A helical minibinder against bacterial RimM

RimM is a bacterial maturation factor that helps assemble the small ribosomal subunit. The site studied here lies toward its C-terminus and is made of strands, an adjoining loop and a short helix near the end of the chain.

Target sequence: MNDNRENGDNCTGGYISIGEFAKPHGIYGELLFIPYNPATDAMGLNVSLFIKKTACYSLIDIEKIRPVNKGYLIKICGVNSIEEAEKFKKVPIFIKKTDIIIDKDEYLISDLIGLNCYNETGKNIGTVSEIYPGETDVVGVKSDRGIYLIPMTENNIESIDIKSLEINVKNEEDYKI

Starting binder, 65 residues: MKELIEKAARDLENAKPEDYIPGINYIIRILRERAEELSPEDREELKRIALEFVEAEEEYLRARR

The predicted pose of the binder on its target:
């Protein structure tokens, strides 16, 4: 199946939250970003960061990022005062799920272990027990009724919310073993 | 399609620990990319082989603790 939504449409699924802006830093608009997983090293200029809007994900136009003891200091273009920065307090930050797969970061993958897995109708179909790395990573979901081996593709992974401990999938019955 | 399933079965029979995850991925790729070519019987056989690869990987990881 050809799915063009990931390539040209920020309004589709396929994003995973990796942390949040905690608080403004200084008076010129910098923000402290704290990853949910302190071992996460996907932060940098090599991956795009997104904020969830009402209907889609918007790319953050980052001026600079630098590491600090608690996380990262991020300067967003056009955010130049403490008052402007305050509006980002507690705002979750997302990356594309394909960036997770490409990085094959052990710590990012380990954040997926234990998530509650829901299908399109909202039914809990089990808990993520394992990730099997490959050209396309495979999410192993276990329940008392069996095991699902769901490829991490745009067609199958609707969303991942690490703070809420949720992964939303579809097409899972094609991969129930 | 029988050739692909027979390959999966041979891979399982001859598998060493480094083959377990590739075996899982091979089968899942077939289920993803060739779904319309699979009879219900072929699909069930692939799923059975995938389960054996999963169980082998779990046993291997447990032994490495």
């Amino acid at each position: 199946m050809n799915d063009n939504r990931e390539n040209g449409d920020n309004c589709t699924g396929g994003y995973i939250s990796i942390g949040e802006f905690a608080k403004p830093h200084g008076i010129y608009g910098e923000l402290l970003f704290i990853p949910y997983n302190p071992a996460t090293d996907a932060m940098g200029l090599n991956v795009s960061l997104f904020i969830k809007k009402t209907a889609c994900y918007s790319l953050i136009d980052i001026e600079k990022i630098r590491p600090v003891n608690k996380g990262y200091l991020i300067k967003i273009c056009g955010v130049n005062s403490i008052e402007e920065a305050e509006k980002f307090k507690k705002v979750p930050i997302f990356i594309k799920k394909t960036d997770i797969i490409i990085d094959k970061d052990e710590y990012l993958i380990s954040d997926l272990i234990g998530l509650n897995c829901y299908n399109e109708t909202g039914k809990n179909i089990g808990t993520v027990s394992e990730i099997y790395p490959g050209e396309t990573d495979v999410v192993g979901v276990k329940s008392d009724r069996g095991i699902y081996l769901i490829p991490m593709t745009e067609n199958n992974i609707e969303s991942i919310d690490i703070k809420s401990l949720e992964i939303n999938v579809k097409n899972e019955e094609d991969y129930k073993i | 399609m029988k050739e692909l399933i027979e390959k999966a079965a041979r891979d399982l029979e001859n598998a060493k620990p480094e083959d377990y995850i590739p075996g899982i991925n091979y089968i899942i790729r077939i289920l993803r990319e060739r779904a319309e070519e699979l009879s219900p019987e072929d699909r069930e056989e692939l799923k059975r082989i995938a389960l054996e690869f999963v169980e082998a990987e779990e046993e291997y990881l447990r032994a490495r603790r």

Every structure and outcome described here was computed, with designs judged at the predicted interface, and none was measured. The starting binder used its second helix to cover target residues Y132, P133, V138, L149, P151 and Y175, while its third helix reached K142, L149, K176 and I177. Each round mutated the best design so far and was compared with it.

In round 1, I28M and V54I together ranked far worse. Binder I28 had rested against target V138, L149, P151 and Y175, and binder V54 against the same L149. The variant could not be placed with confidence. Longer or bulkier side chains may have crowded this shared surface, but neither mutation can be blamed individually.

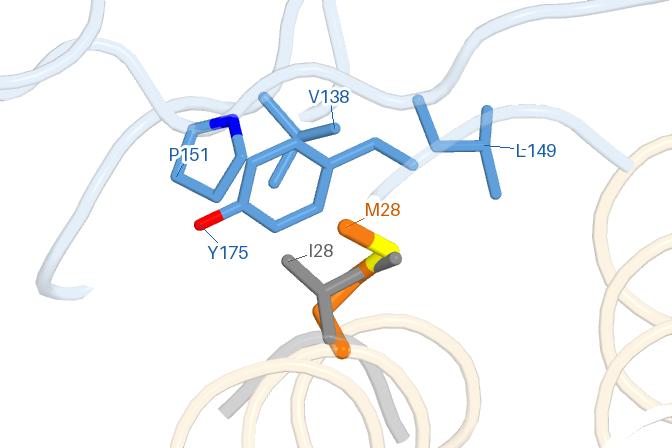
Binder mutation I28M beside target V138, L149, P151 and Y175, with the old side chain gray, the new one orange and target residues blue. In every panel, a dashed line is a polar contact in that particular model; the description keeps to bonds found in a majority of the models.

Round 2 tried E58K, and the predicted effect was strongly negative. Binder E58, on the third helix, had formed a salt bridge with target K142. A lysine would replace that attraction with repulsion, which probably explains why no reliable pose emerged.

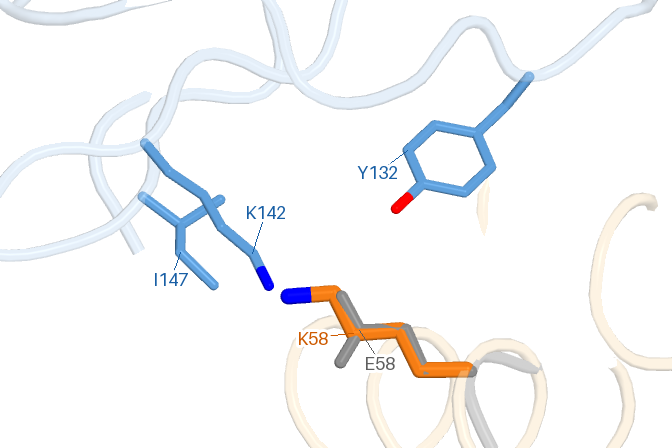
E58K laid onto the earlier pose, with target Y132, K142 and I147.

A50Y, in round 3, was computed to be highly unfavorable. This third-helix alanine had only grazed target L149 and I177. With tyrosine the binder's position became uncertain, suggesting that the gap was too small for a ring.

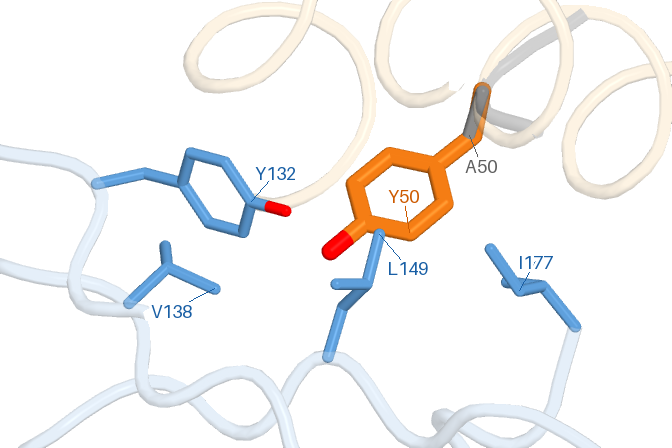
A50Y superimposed on the earlier pose, near target Y132, V138, L149 and I177.

Round 4 made L51A, which ranked worse. Binder L51 had leaned on I177, the target's terminal residue. Alanine left no dependable model of the complex, perhaps because it is too short to maintain that hydrophobic contact.

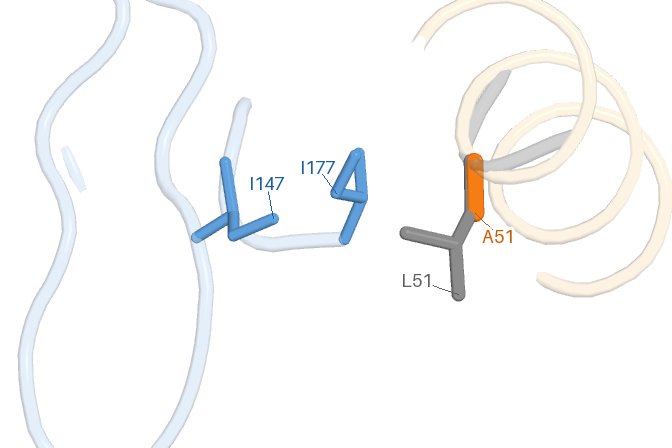
L51A placed on the earlier pose, with target I147 and I177.

I28L, in round 5, was far inferior by the score. The contacts with target V138, L149, P151 and Y175 gave way to an uncertain pose. Leucine is the same size as isoleucine but branches farther from the backbone, so shape appeared to matter here.

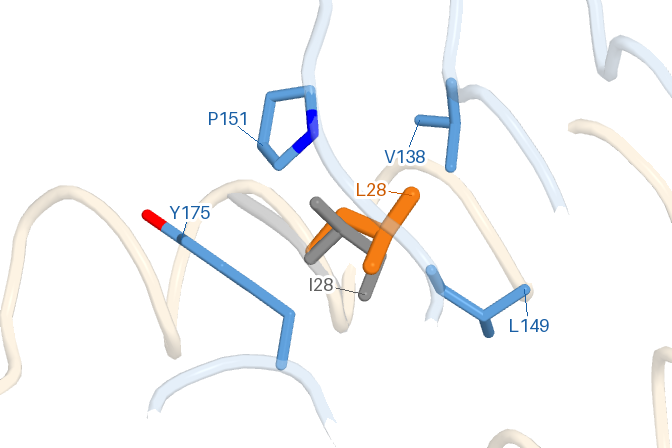
I28L overlaid on the earlier pose, among target V138, L149, P151 and Y175.

Round 6 combined L12A with I28V and was predicted to improve binding. Position 12, in the binder's first helix, had no consistent target contact before or after. V28 kept the contacts with target V138, L149, P151 and Y175, while binder E57 came close to the like-charged target E130. Valine retains isoleucine's branching with one carbon fewer and may have fitted more comfortably, though the gain belongs to the pair. Both mutations were carried forward.

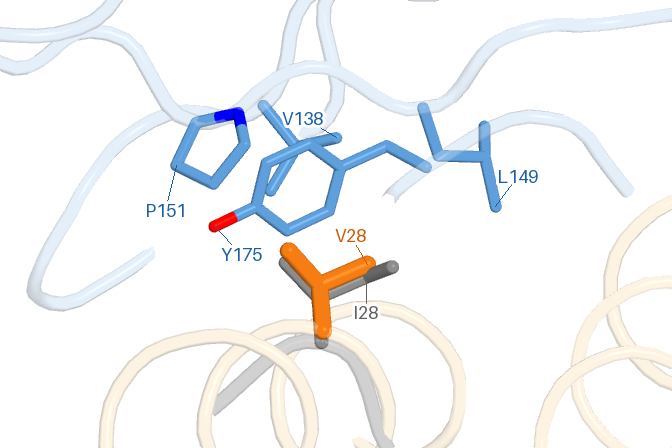
I28V with target V138, L149, P151 and Y175, the old binder laid onto the new pose.

In round 7, K47R was computed to be unfavorable. The third-helix lysine had hydrogen-bonded to the backbone of target K176 and lain against both K176 and I177. Arginine kept the hydrogen bond and the I177 contact but no longer nestled against K176. Elsewhere, binder A50 settled against I177 and binder R29 lost its salt bridge to target E135. The losses presumably outweighed the gain.

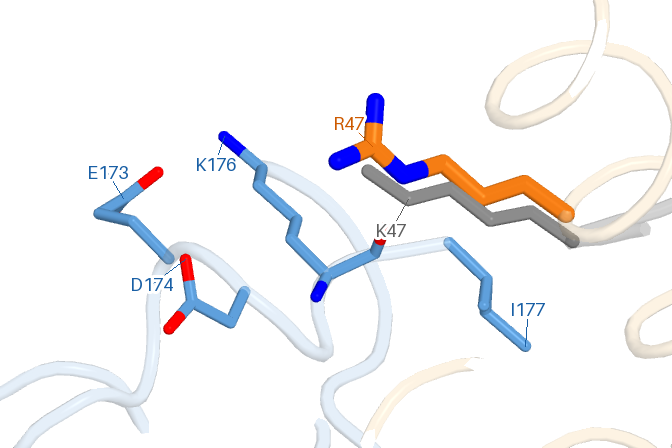
K47R near target E173, D174, K176 and I177.

R29K, in round 8, ranked better and joined the best design so far. Lysine preserved the salt bridge from the second helix to target E135, while the pose shifted and binder A50 came to rest on I177. The shorter side chain may have allowed a closer fit, although that A50 contact had also appeared in round 7 and so did not guarantee a gain.

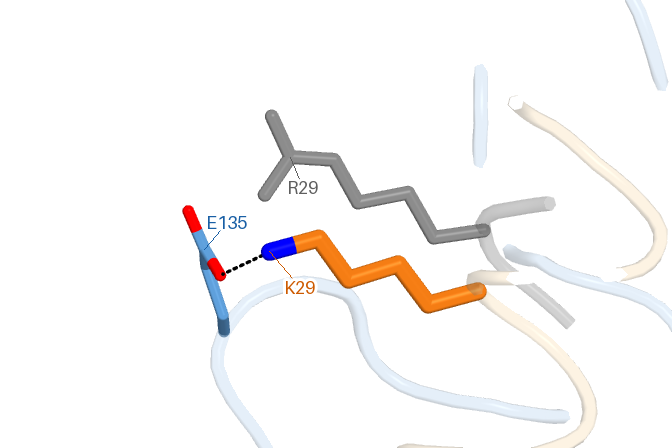
R29K alongside target E135.

Round 9 introduced R43V, which was predicted to impair binding severely. In the best design so far, R43 on the third helix hydrogen-bonded to the backbone of target D174. A valine side chain cannot donate that bond, a plausible reason why the prediction gave no trustworthy pose.

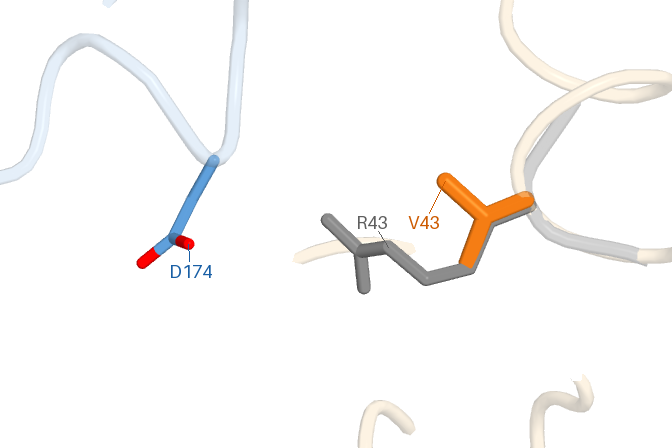
R43V laid onto the earlier pose, beside target D174.

V28L with L51Y, in round 10, ranked far worse. Binder V28 had occupied the patch around target L149 and L51 had touched I177, but the variant had no convincing placement. Leucine at 28 had already fared badly alone, so this said little about tyrosine at 51.

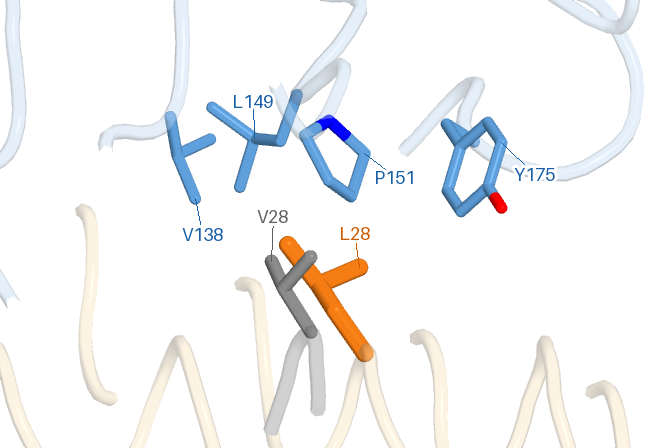
V28L among target V138, L149, P151 and Y175.

For I24M, in round 11, the predicted effect was sharply negative. Binder I24, on the second helix, had sat against the ring of target Y132. Methionine yielded no well-defined pose, possibly because its long, flexible chain supported the ring less well than a compact, branched one.

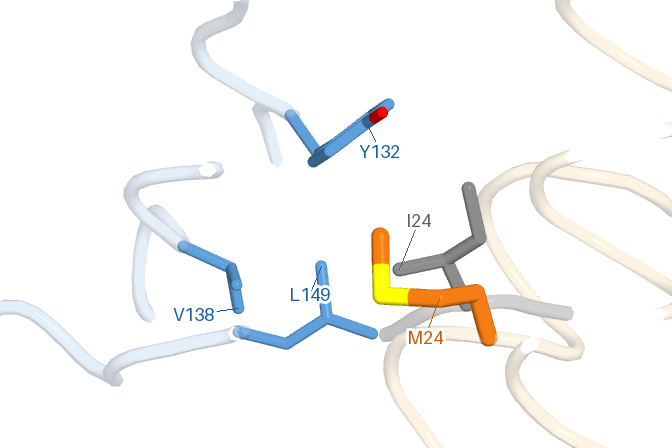
I24M with target Y132, V138 and L149.

Round 12 tested A50L, which was far inferior by the score. Binder A50 by then lay directly against target I177, and leucine left the pose unresolved. Even a nonaromatic side chain seemed too large for this space.

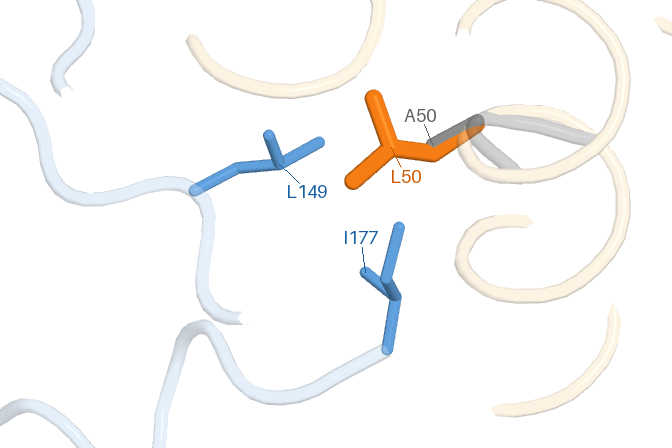
A50L superimposed on the earlier pose, with target L149 and I177.

In round 13, L51V was computed to be strongly unfavorable. Valine still touched target I177, as leucine had, but the pose shifted. Together with L51A, this suggested that leucine's reach mattered, although the retained contact does not explain so large a loss.

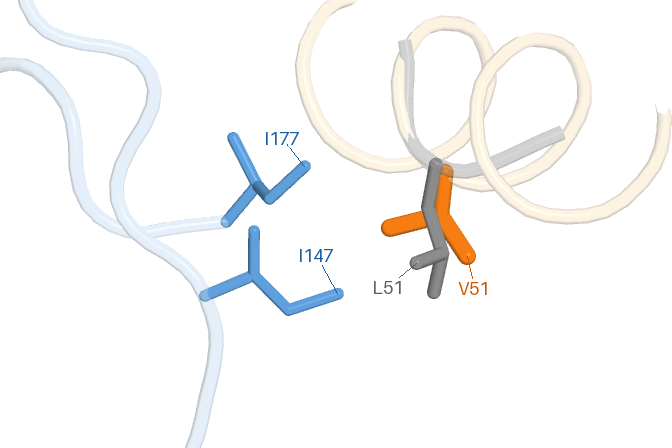
L51V near target I147 and I177.

Round 14 paired V28A with L61V and ranked far worse. Binder V28 had contacted target V138, L149, P151 and Y175, whereas L61, late in the third helix, only brushed E130. No reliable arrangement was found. Alanine may have left the hydrophobic patch underfilled, but the two effects could not be separated.

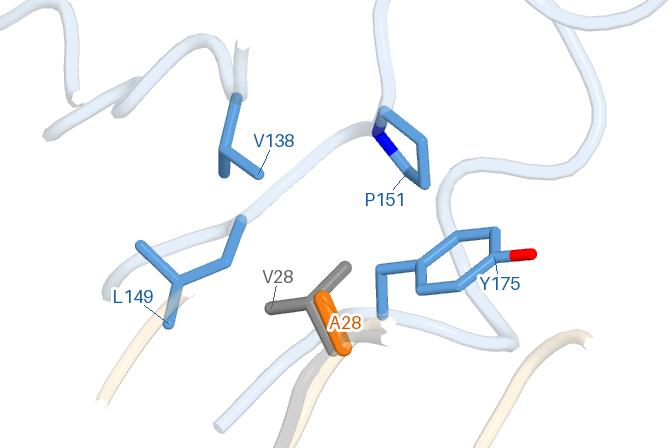
V28A overlaid on the earlier pose, with target V138, L149, P151 and Y175.

E58K was tried again in round 15, now on the updated binder, and was predicted to impair binding greatly. The glutamate had still been paired with target K142, and reversing its charge again left the pose in doubt. The intervening mutations had apparently not made this salt bridge dispensable.

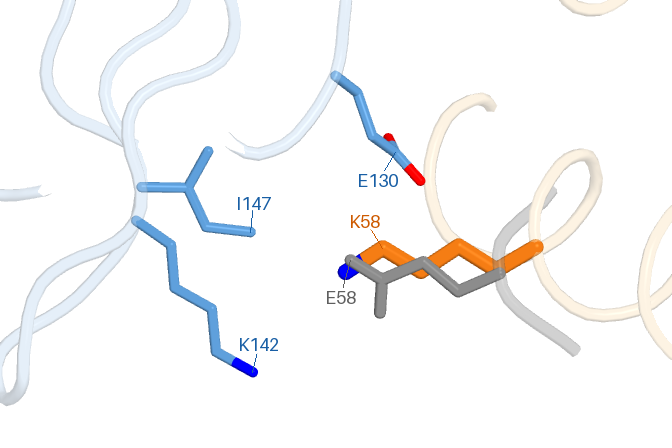
E58K with target E130, K142 and I147.

A50F, in round 16, had a large negative predicted effect. Alanine's contact with target I177 was exchanged for a complex that could not be modelled confidently. Tyrosine, leucine and phenylalanine had now behaved alike, pointing to bulk as the likely problem.

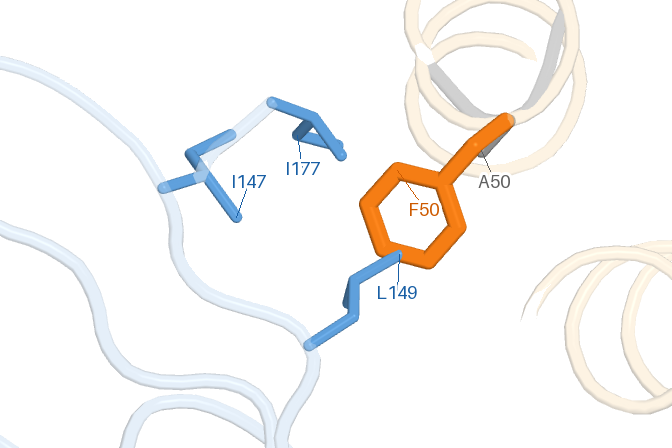
A50F placed on the earlier pose, near target I147, L149 and I177.

Round 17 made R32S, which was superior by the score and was kept. On the binder's second helix, R32 had hydrogen-bonded to target T136 and lain across P151 and Y175. Serine gave up T136 and P151, stayed against Y175 and gained a hydrogen bond to it. A short hydroxyl side chain may suit this tyrosine better than a long, flexible arginine that is costly to hold in place.

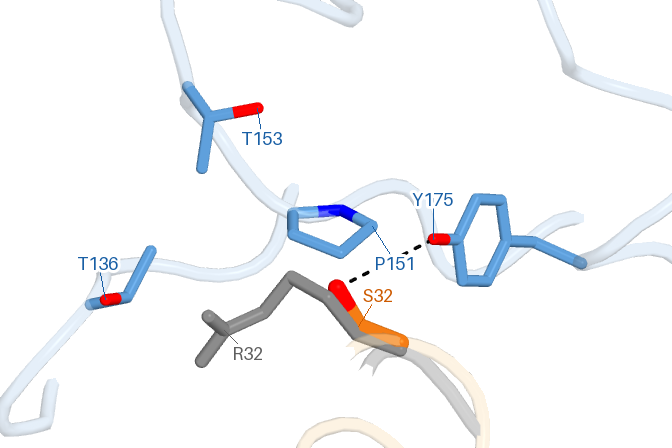
R32S with target T136, P151, T153 and Y175.

In round 18, E57H ranked about the same and was not carried forward. Binder E57, on the third helix, had been close to target E130, an acid beside an acid. Histidine removed that pairing and made contact with E130 without an evident benefit, so the repulsion may have cost little.

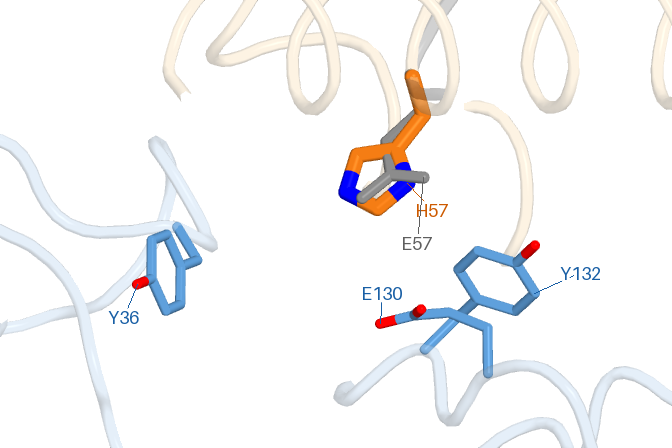
E57H near target Y36, E130 and Y132, the old binder laid onto the new pose.

The best design overall was the one from round 17, carrying L12A, I28V, R29K and R32S. It ranked far better than the start, and its interface was predicted with confidence.

Final sequence: MKELIEKAARDAENAKPEDYIPGINYIVKILSERAEELSPEDREELKRIALEFVEAEEEYLRARR

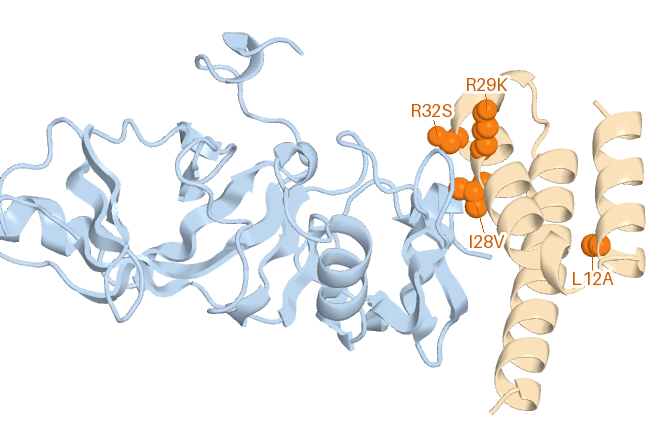
The whole final complex, with the target pale blue, the binder pale orange and side chains that differ from the start as orange spheres.

The predictions favor a binder that covers RimM's hydrophobic patch with closely fitted side chains. Binder position 28, facing target V138, L149, P151 and Y175, did best with a beta-branched residue, valine in the best design, and badly with leucine. Methionine and alanine there fared badly too, though only in paired mutations. Isoleucine was preferred to methionine at 24, against target Y132. Beside target I177, the predictions favor alanine at 50 and the full reach of leucine at 51. Binder I21, N25, L31 and V54 also contributed contacts but were never varied alone.

Around this core, the predictions favor an acid at binder position 58 for target K142, lysine at 29 for E135, serine at 32 for Y175 and lysine at 47 for the K176 backbone. Arginine at 43 also seemed worth keeping, although its bond to D174 was not among the final design's contacts, while position 57 accepted either glutamate or histidine. The changes to avoid, by these predictions, are bulk at 50, shortening at 51, reshaping the branched residues at 24 and 28, valine at 43 and a positive charge opposite target K142.